# Nanobody substitutions against a putative monodehydroascorbate reductase

The binder covers a surface made mostly of loops, where neighbouring phenylalanine and tryptophan rings lie beside an aliphatic patch. The target is a putative monodehydroascorbate reductase (NADH) from Fabaceae. All structures and binding effects here are computed, not measured.

Target sequence: MEGQEYLKKSKVIKIDSKKSWEHYISYATNQSYPVVVHFSAFWCVPSIQMNPFFQELASNYQDVLFLTLDVDEVKEIASKMEIKAIPTFLFLNGGTLVDKIVGANPDEIRKRVDHFIQSTPS

Starting nanobody: EVQLVESGGRLVRTGGSLRLSCAASGSLSNIAAFGWFRQAPGKEREVVALISSSGAIPWHADFVKGRFTISRDNAKNTVYLQMNSLKPEDTAVYYCAALNRYTKVYYWGQGTQVTVSS

Structure prediction before any mutation:
Amino acid sequence: MEGQEYLKKSKVIKIDSKKSWEHYISYATNQSYPVVVHFSAFWCVPSIQMNPFFQELASNYQDVLFLTLDVDEVKEIASKMEIKAIPTFLFLNGGTLVDKIVGANPDEIRKRVDHFIQSTPS
Amino acid sequence: EVQLVESGGRLVRTGGSLRLSCAASGSLSNIAAFGWFRQAPGKEREVVALISSSGAIPWHADFVKGRFTISRDNAKNTVYLQMNSLKPEDTAVYYCAALNRYTKVYYWGQGTQVTVSS
Repeated sequence: MEGQEYLKKSKVIKIDSKKSWEHYISYATNQSYPVVVHFSAFWCVPSIQMNPFFQELASNYQDVLFLTLDVDEVKEIASKMEIKAIPTFLFLNGGTLVDKIVGANPDEIRKRVDHFIQSTPS
Repeated sequence: EVQLVESGGRLVRTGGSLRLSCAASGSLSNIAAFGWFRQAPGKEREVVALISSSGAIPWHADFVKGRFTISRDNAKNTVYLQMNSLKPEDTAVYYCAALNRYTKVYYWGQGTQVTVSS
């Protein structure tokens, strides 16, 4: 368990179903765990180009849960979270949306992750 | 097989507006996105705008910055491109496109000519 949980926190987890989304969000909510979610689509070059950067973040910020999803694969979640543009990055603390960045801006996203970790006591 | 039929291309003056339509038919269940591309004489075909197959999430190229709006009418299987504040640089053949989710290859329409006069 401990090794598996560590590995998931060390990498970007792809959400491909509503059930998987509910599992990870419920886990993070119960633990008041920081979450960053990348809303993407494979047909959107700026979104796809963010994938290596997002994996770098996951490798460097192991106390944050990094999720990615394709808005066409999980349309219900994209609709529920009111995603109107891609790429979009949502920052959740304990299941609560605390920040949102629209667009492919790695420097801004990294700064916000740093701020997010400093403002989310564990 | 997917068929795409564009309409609405015509001559329009600089600053004018035009709406392009693309009727899509055939096997659409495997389409991830629809879009508009354009090709001016002697230039490469370039993406103008894309929209998710659901019609909910658009994307527009920077060079059309709020001047063009892609939309989709799901009931009619029709994709639109609303073109405002047209410039001579927008003169091109505009192609409707549909992206297959699995092969990652585009289906193309025949194109519709848009000409913007000074």

Numbering is sequential along each chain. Initially, binder A32 (CDR1) and K104 (CDR3) rest against target F42, while binder A33 (CDR1), L50 and S52 (CDR2) meet target W43. Binder L99 (CDR3) touches both rings. In CDR2, I57 covers target V71, A85 and I86, and binder W59 meets target C44. Every substitution below is in the binder.

## 1. L99->I/K104->W

According to the prediction, L99->I/K104->W makes the binder far worse at holding the target. Both CDR3 residues originally touch target F42, but the mutant cannot be placed reliably. Branching near the backbone or a bulky indole may disturb the fit. The starting design remains the running best.

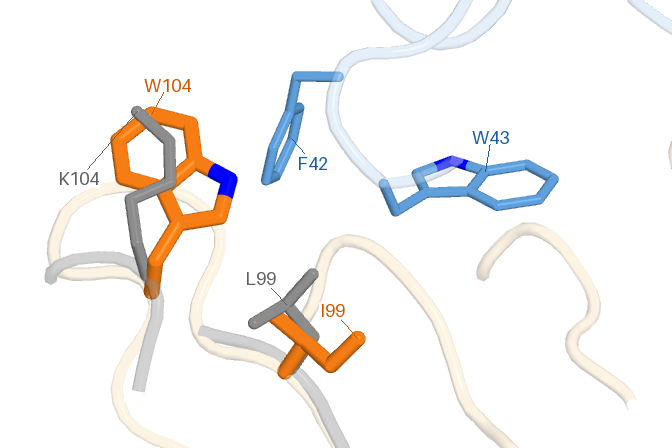
L99->I/K104->W is overlaid on the earlier pose near target F42 and W43, with old side chains gray, new ones orange and target residues blue. Here and below, any dashes link polar atoms that lie close in one sampled model; the description keeps to bonds found in a majority of the models.

## 2. A33->I/I51->N

With A33->I/I51->N, the binder likely ranks far below the running best. Binder A33 sits against target W43, which I51 in CDR2 only grazes. The mutant's placement is uncertain, but isoleucine may crowd the ring, or polar asparagine may unsettle CDR2. Neither is kept.

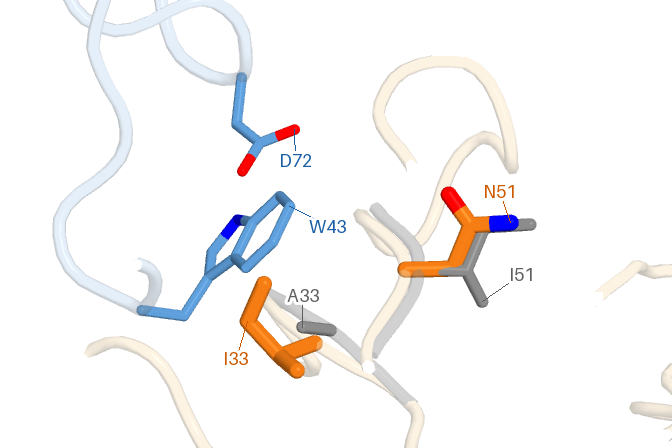
A33->I/I51->N is overlaid on the earlier pose near target W43 and D72.

## 3. I51->L/I57->Q

The predicted verdict on I51->L/I57->Q is an impaired binder. Binder I51 is marginal to the interface, whereas I57 covers target V71, A85 and I86. Polar glutamine plausibly suits that hydrophobic patch less well, though the new contacts are uncertain. The pair is dropped.

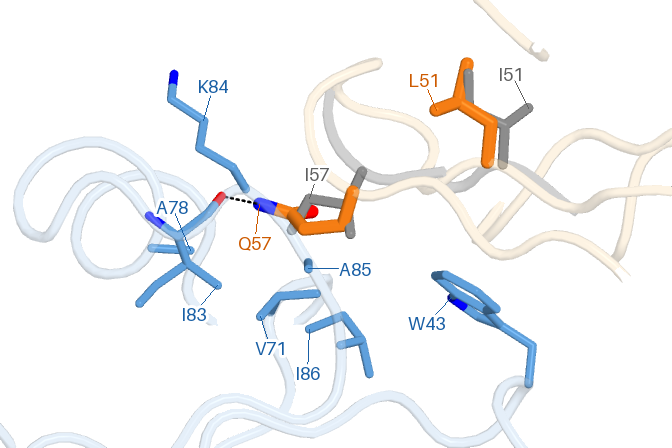
I51->L/I57->Q is shown with target W43, V71, A78 and I83 through I86.

## 4. A33->S/K104->R

A33->S/K104->R is predicted to make the binder better at holding the target. The partners stay the same: binder S33 meets target W43, and binder R104 meets target F42. Serine stays small, and arginine's flat guanidinium may suit an aromatic face, but neither can be credited alone. This mutant becomes the running best.

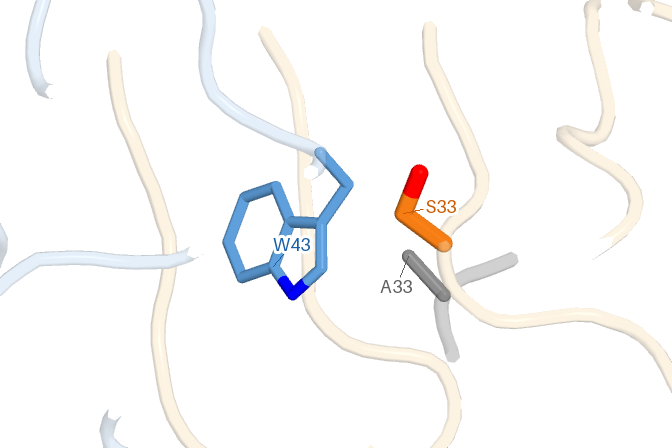
A33->S is shown beside target W43.

## 5. A32->M/R101->F

With A32->M/R101->F, the binder likely falls far below the running best. Binder A32 and R101 (CDR3) both lie against target F42 before the change, and no dependable arrangement emerges afterwards. The ring's surroundings may not accommodate these hydrophobic replacements. Both are discarded.

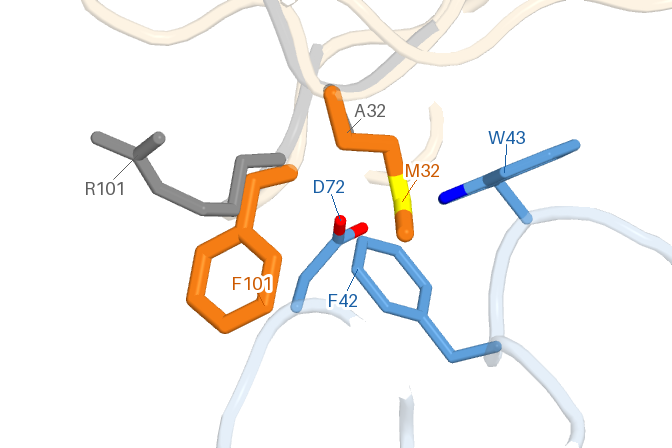
A32->M/R101->F is overlaid on the earlier pose near target F42, W43 and D72.

## 6. A32->L/W59->I

For A32->L/W59->I, the computed verdict is a severely impaired binder. Its position on the target is unresolved. Leucine may be too large where alanine meets target F42, and isoleucine lacks the broad ring that binder W59 lays against target C44 and P46. The running best stands.

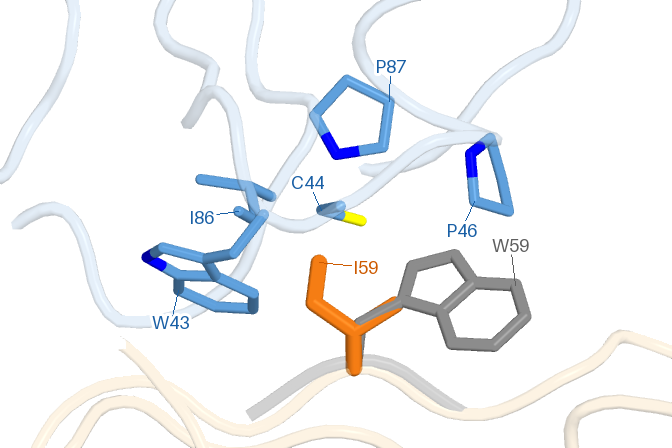
W59->I is overlaid on the earlier pose near target W43, C44, P46, I86 and P87.

## 7. R104->Y/Y106->F

According to the prediction, R104->Y/Y106->F greatly weakens the binder's hold. In CDR3, R104 contacts target F42, while binder Y106 only brushes target W43. The mutant has no trustworthy placement, suggesting that a ring facing F42 does not guarantee useful stacking, although the lost hydroxyl at 106 could also matter. Neither is retained.

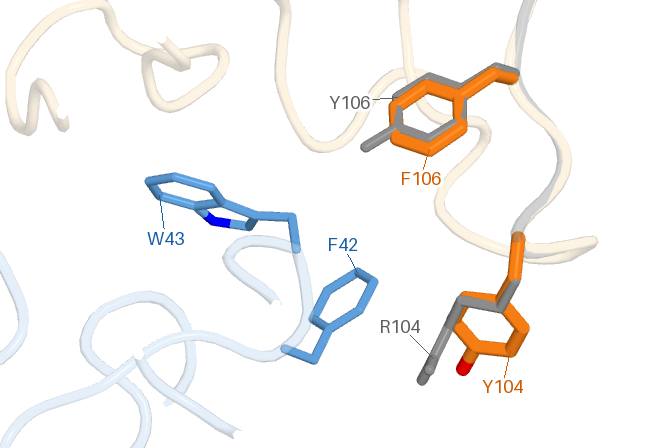
R104->Y/Y106->F is overlaid on the earlier pose near target F42 and W43.

## 8. I57->L/P58->N

With I57->L/P58->N, the binder likely ranks alongside the running best. Leucine keeps target V71 but trades A85 and I86 for W43, I83 and K84. Next door in CDR2, asparagine forms backbone hydrogen bonds with target K84 and I86, which proline only skims. That gain may be offset by the shifted packing, and the pair is not adopted.

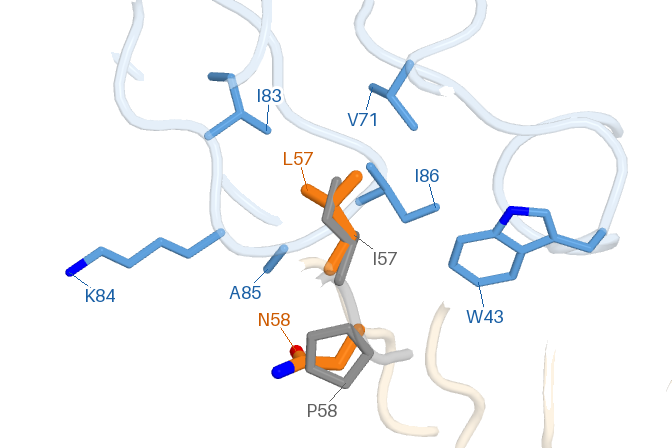
I57->L/P58->N is shown with target W43, V71 and I83 through I86.

## 9. I57->M/R104->W

The modelled verdict on I57->M/R104->W is a greatly impaired binder. Isoleucine's contacts with the target's aliphatic patch and arginine's with target F42 give way to an uncertain pose. Every mutant so far with a ring at 104 fares badly, though always with a second substitution. The running best is unchanged.

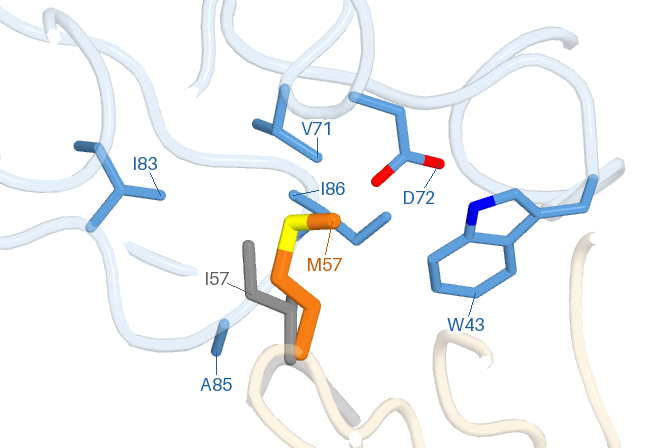
I57->M is overlaid on the earlier pose near target W43, V71, D72, I83, A85 and I86.

## 10. L50->D/P58->E

L50->D/P58->E is predicted to leave the binder about as good at holding the target. Binder E58 makes backbone hydrogen bonds with target K84 and I86, and binder L99 gains contact with target F42. Aspartate at 50 keeps target W43 but loses C44, so a charge at this hydrophobic spot may cancel the gains. Neither is carried forward.

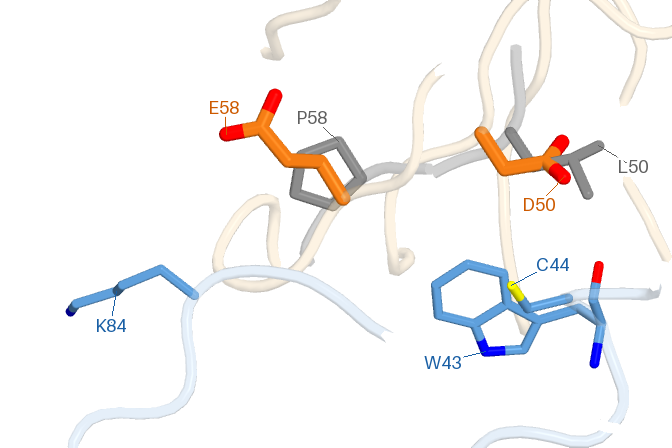
L50->D/P58->E is shown with target W43, C44 and K84.

## 11. S33->Y/W59->M

With S33->Y/W59->M, the binder likely ranks far beneath the running best. Its new contacts cannot be assigned reliably. Tyrosine may overfill serine's place beside target W43, while methionine removes the flat surface facing target C44 and P46. The mutant is set aside.

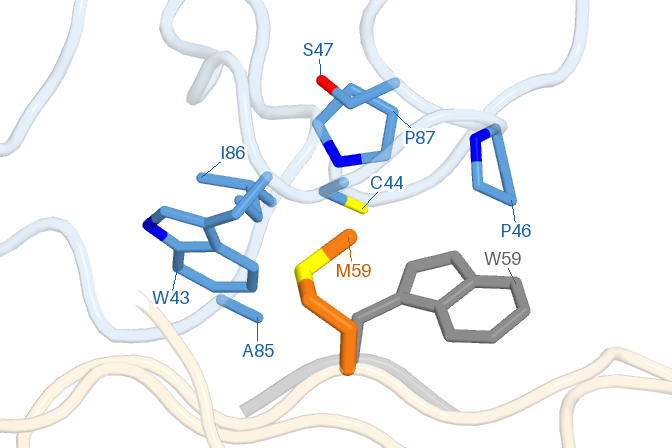
W59->M is overlaid on the earlier pose near target W43, C44, P46, S47 and A85 through P87.

## 12. A32->F

For A32->F alone, the predicted verdict is a severely impaired binder. Alanine's contact with target F42 gives way to a poorly defined complex. Together with the methionine and leucine mutants, this suggests that position 32 has room only for a small side chain. Alanine stays.

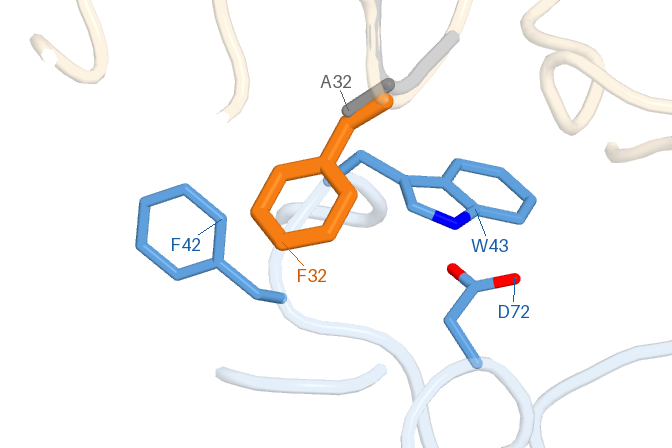
A32->F is shown with target F42, W43 and D72.

## 13. A56->L/W59->Y

According to the prediction, A56->L/W59->Y improves the binder's hold. Position 56 in CDR2 only grazes target K84, before and after. Tyrosine at 59 preserves contact with target C44 and P46 and also reaches I86. The smaller ring may fit better, though its effect is not isolated. Both substitutions enter the running best.

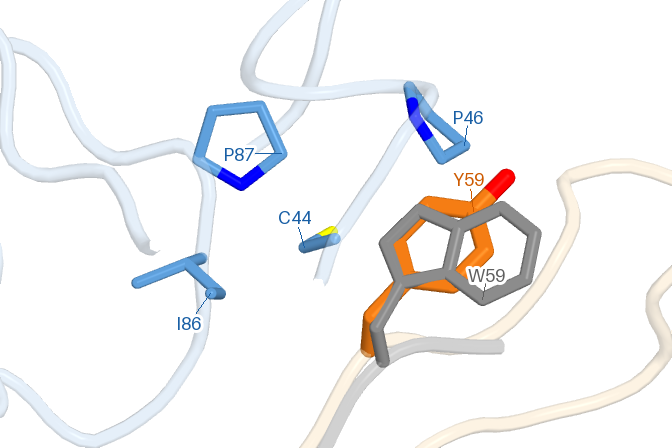
W59->Y is shown with target C44, P46, I86 and P87.

## 14. S33->M/R101->M

With S33->M/R101->M, the binder likely ranks below the running best. Binder M33 still meets target W43, but M101 retains little of arginine's contact with target F42. That loosening, or extra bulk at 33, could explain the decline. The pair is dropped.

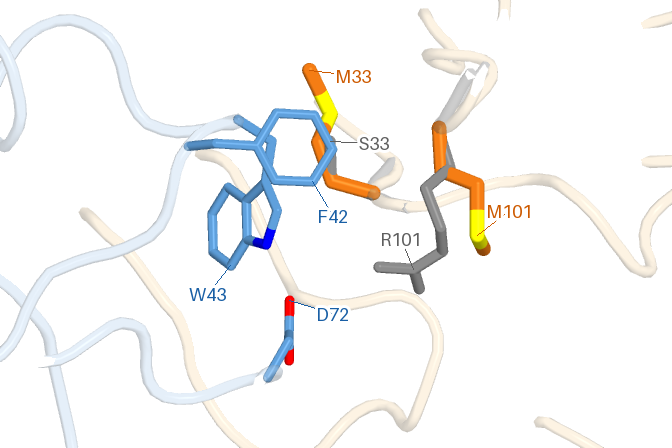
S33->M/R101->M is shown with target F42, W43 and D72.

## 15. P58->A

The computed verdict on P58->A is a greatly improved binder. By now, binder P58 has a backbone hydrogen bond to target I86, and alanine bonds to the backbone of K84 as well. The likely reason is that alanine supplies the amide hydrogen proline lacks. Asparagine and glutamate make the same bonds without a net gain, perhaps because of their companion substitutions or the earlier background. This mutant becomes the running best.

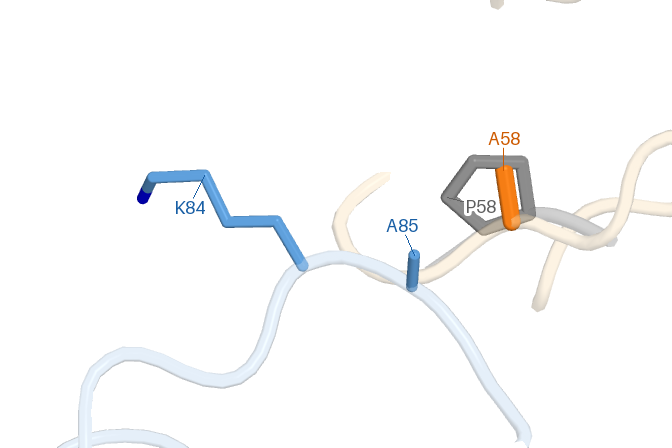
P58->A is shown with target K84 and A85.

## 16. L50->I/R104->K

L50->I/R104->K is predicted to make the binder worse at holding the target. Isoleucine keeps target W43 but loses C44, and lysine still meets target F42, though without arginine's flat end group. Either difference may contribute, and neither substitution is kept.

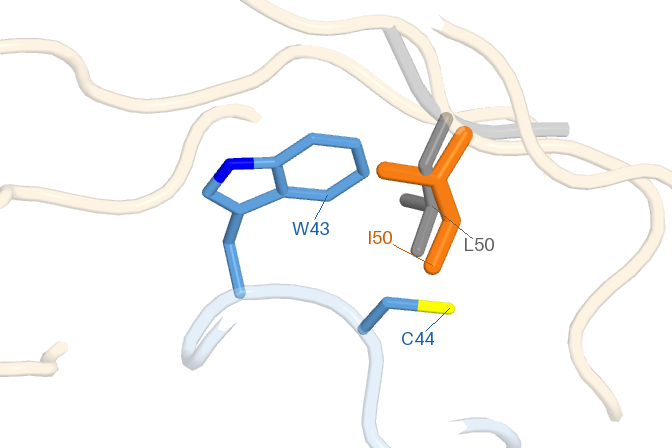
L50->I is shown with target W43 and C44.

## The overall best and what the target wants

The best design carries A33->S/A56->L/P58->A/W59->Y/K104->R. It is predicted to bind far better than the start, and its interface is modelled with confidence.

Final sequence: EVQLVESGGRLVRTGGSLRLSCAASGSLSNIASFGWFRQAPGKEREVVALISSSGLIAYHADFVKGRFTISRDNAKNTVYLQMNSLKPEDTAVYYCAALNRYTRVYYWGQGTQVTVSS

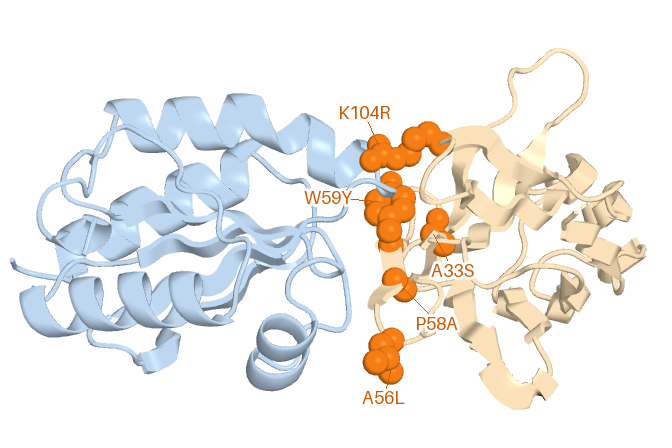
The final complex shows the target in pale blue and the binder in pale orange, with side chains that differ from the start as orange spheres.

The predictions favor a close fit around target F42 and W43. On the binder, that means small residues at 32 and 33, arginines at 101 and 104 against F42, and L50, S52 and L99 against W43, with leucine at 50 also reaching target C44.

In CDR2, they favor isoleucine at 57 over the aliphatic patch and an aromatic residue at 59, here tyrosine, against target C44 and P46. The clearest single gain is alanine at binder position 58, whose backbone pairs with target K84 and I86.

They argue most directly against bulk at 32 and proline at 58. From paired substitutions only, they also discourage large residues at 33, rings at 104, replacing R101 and losing the ring at 59.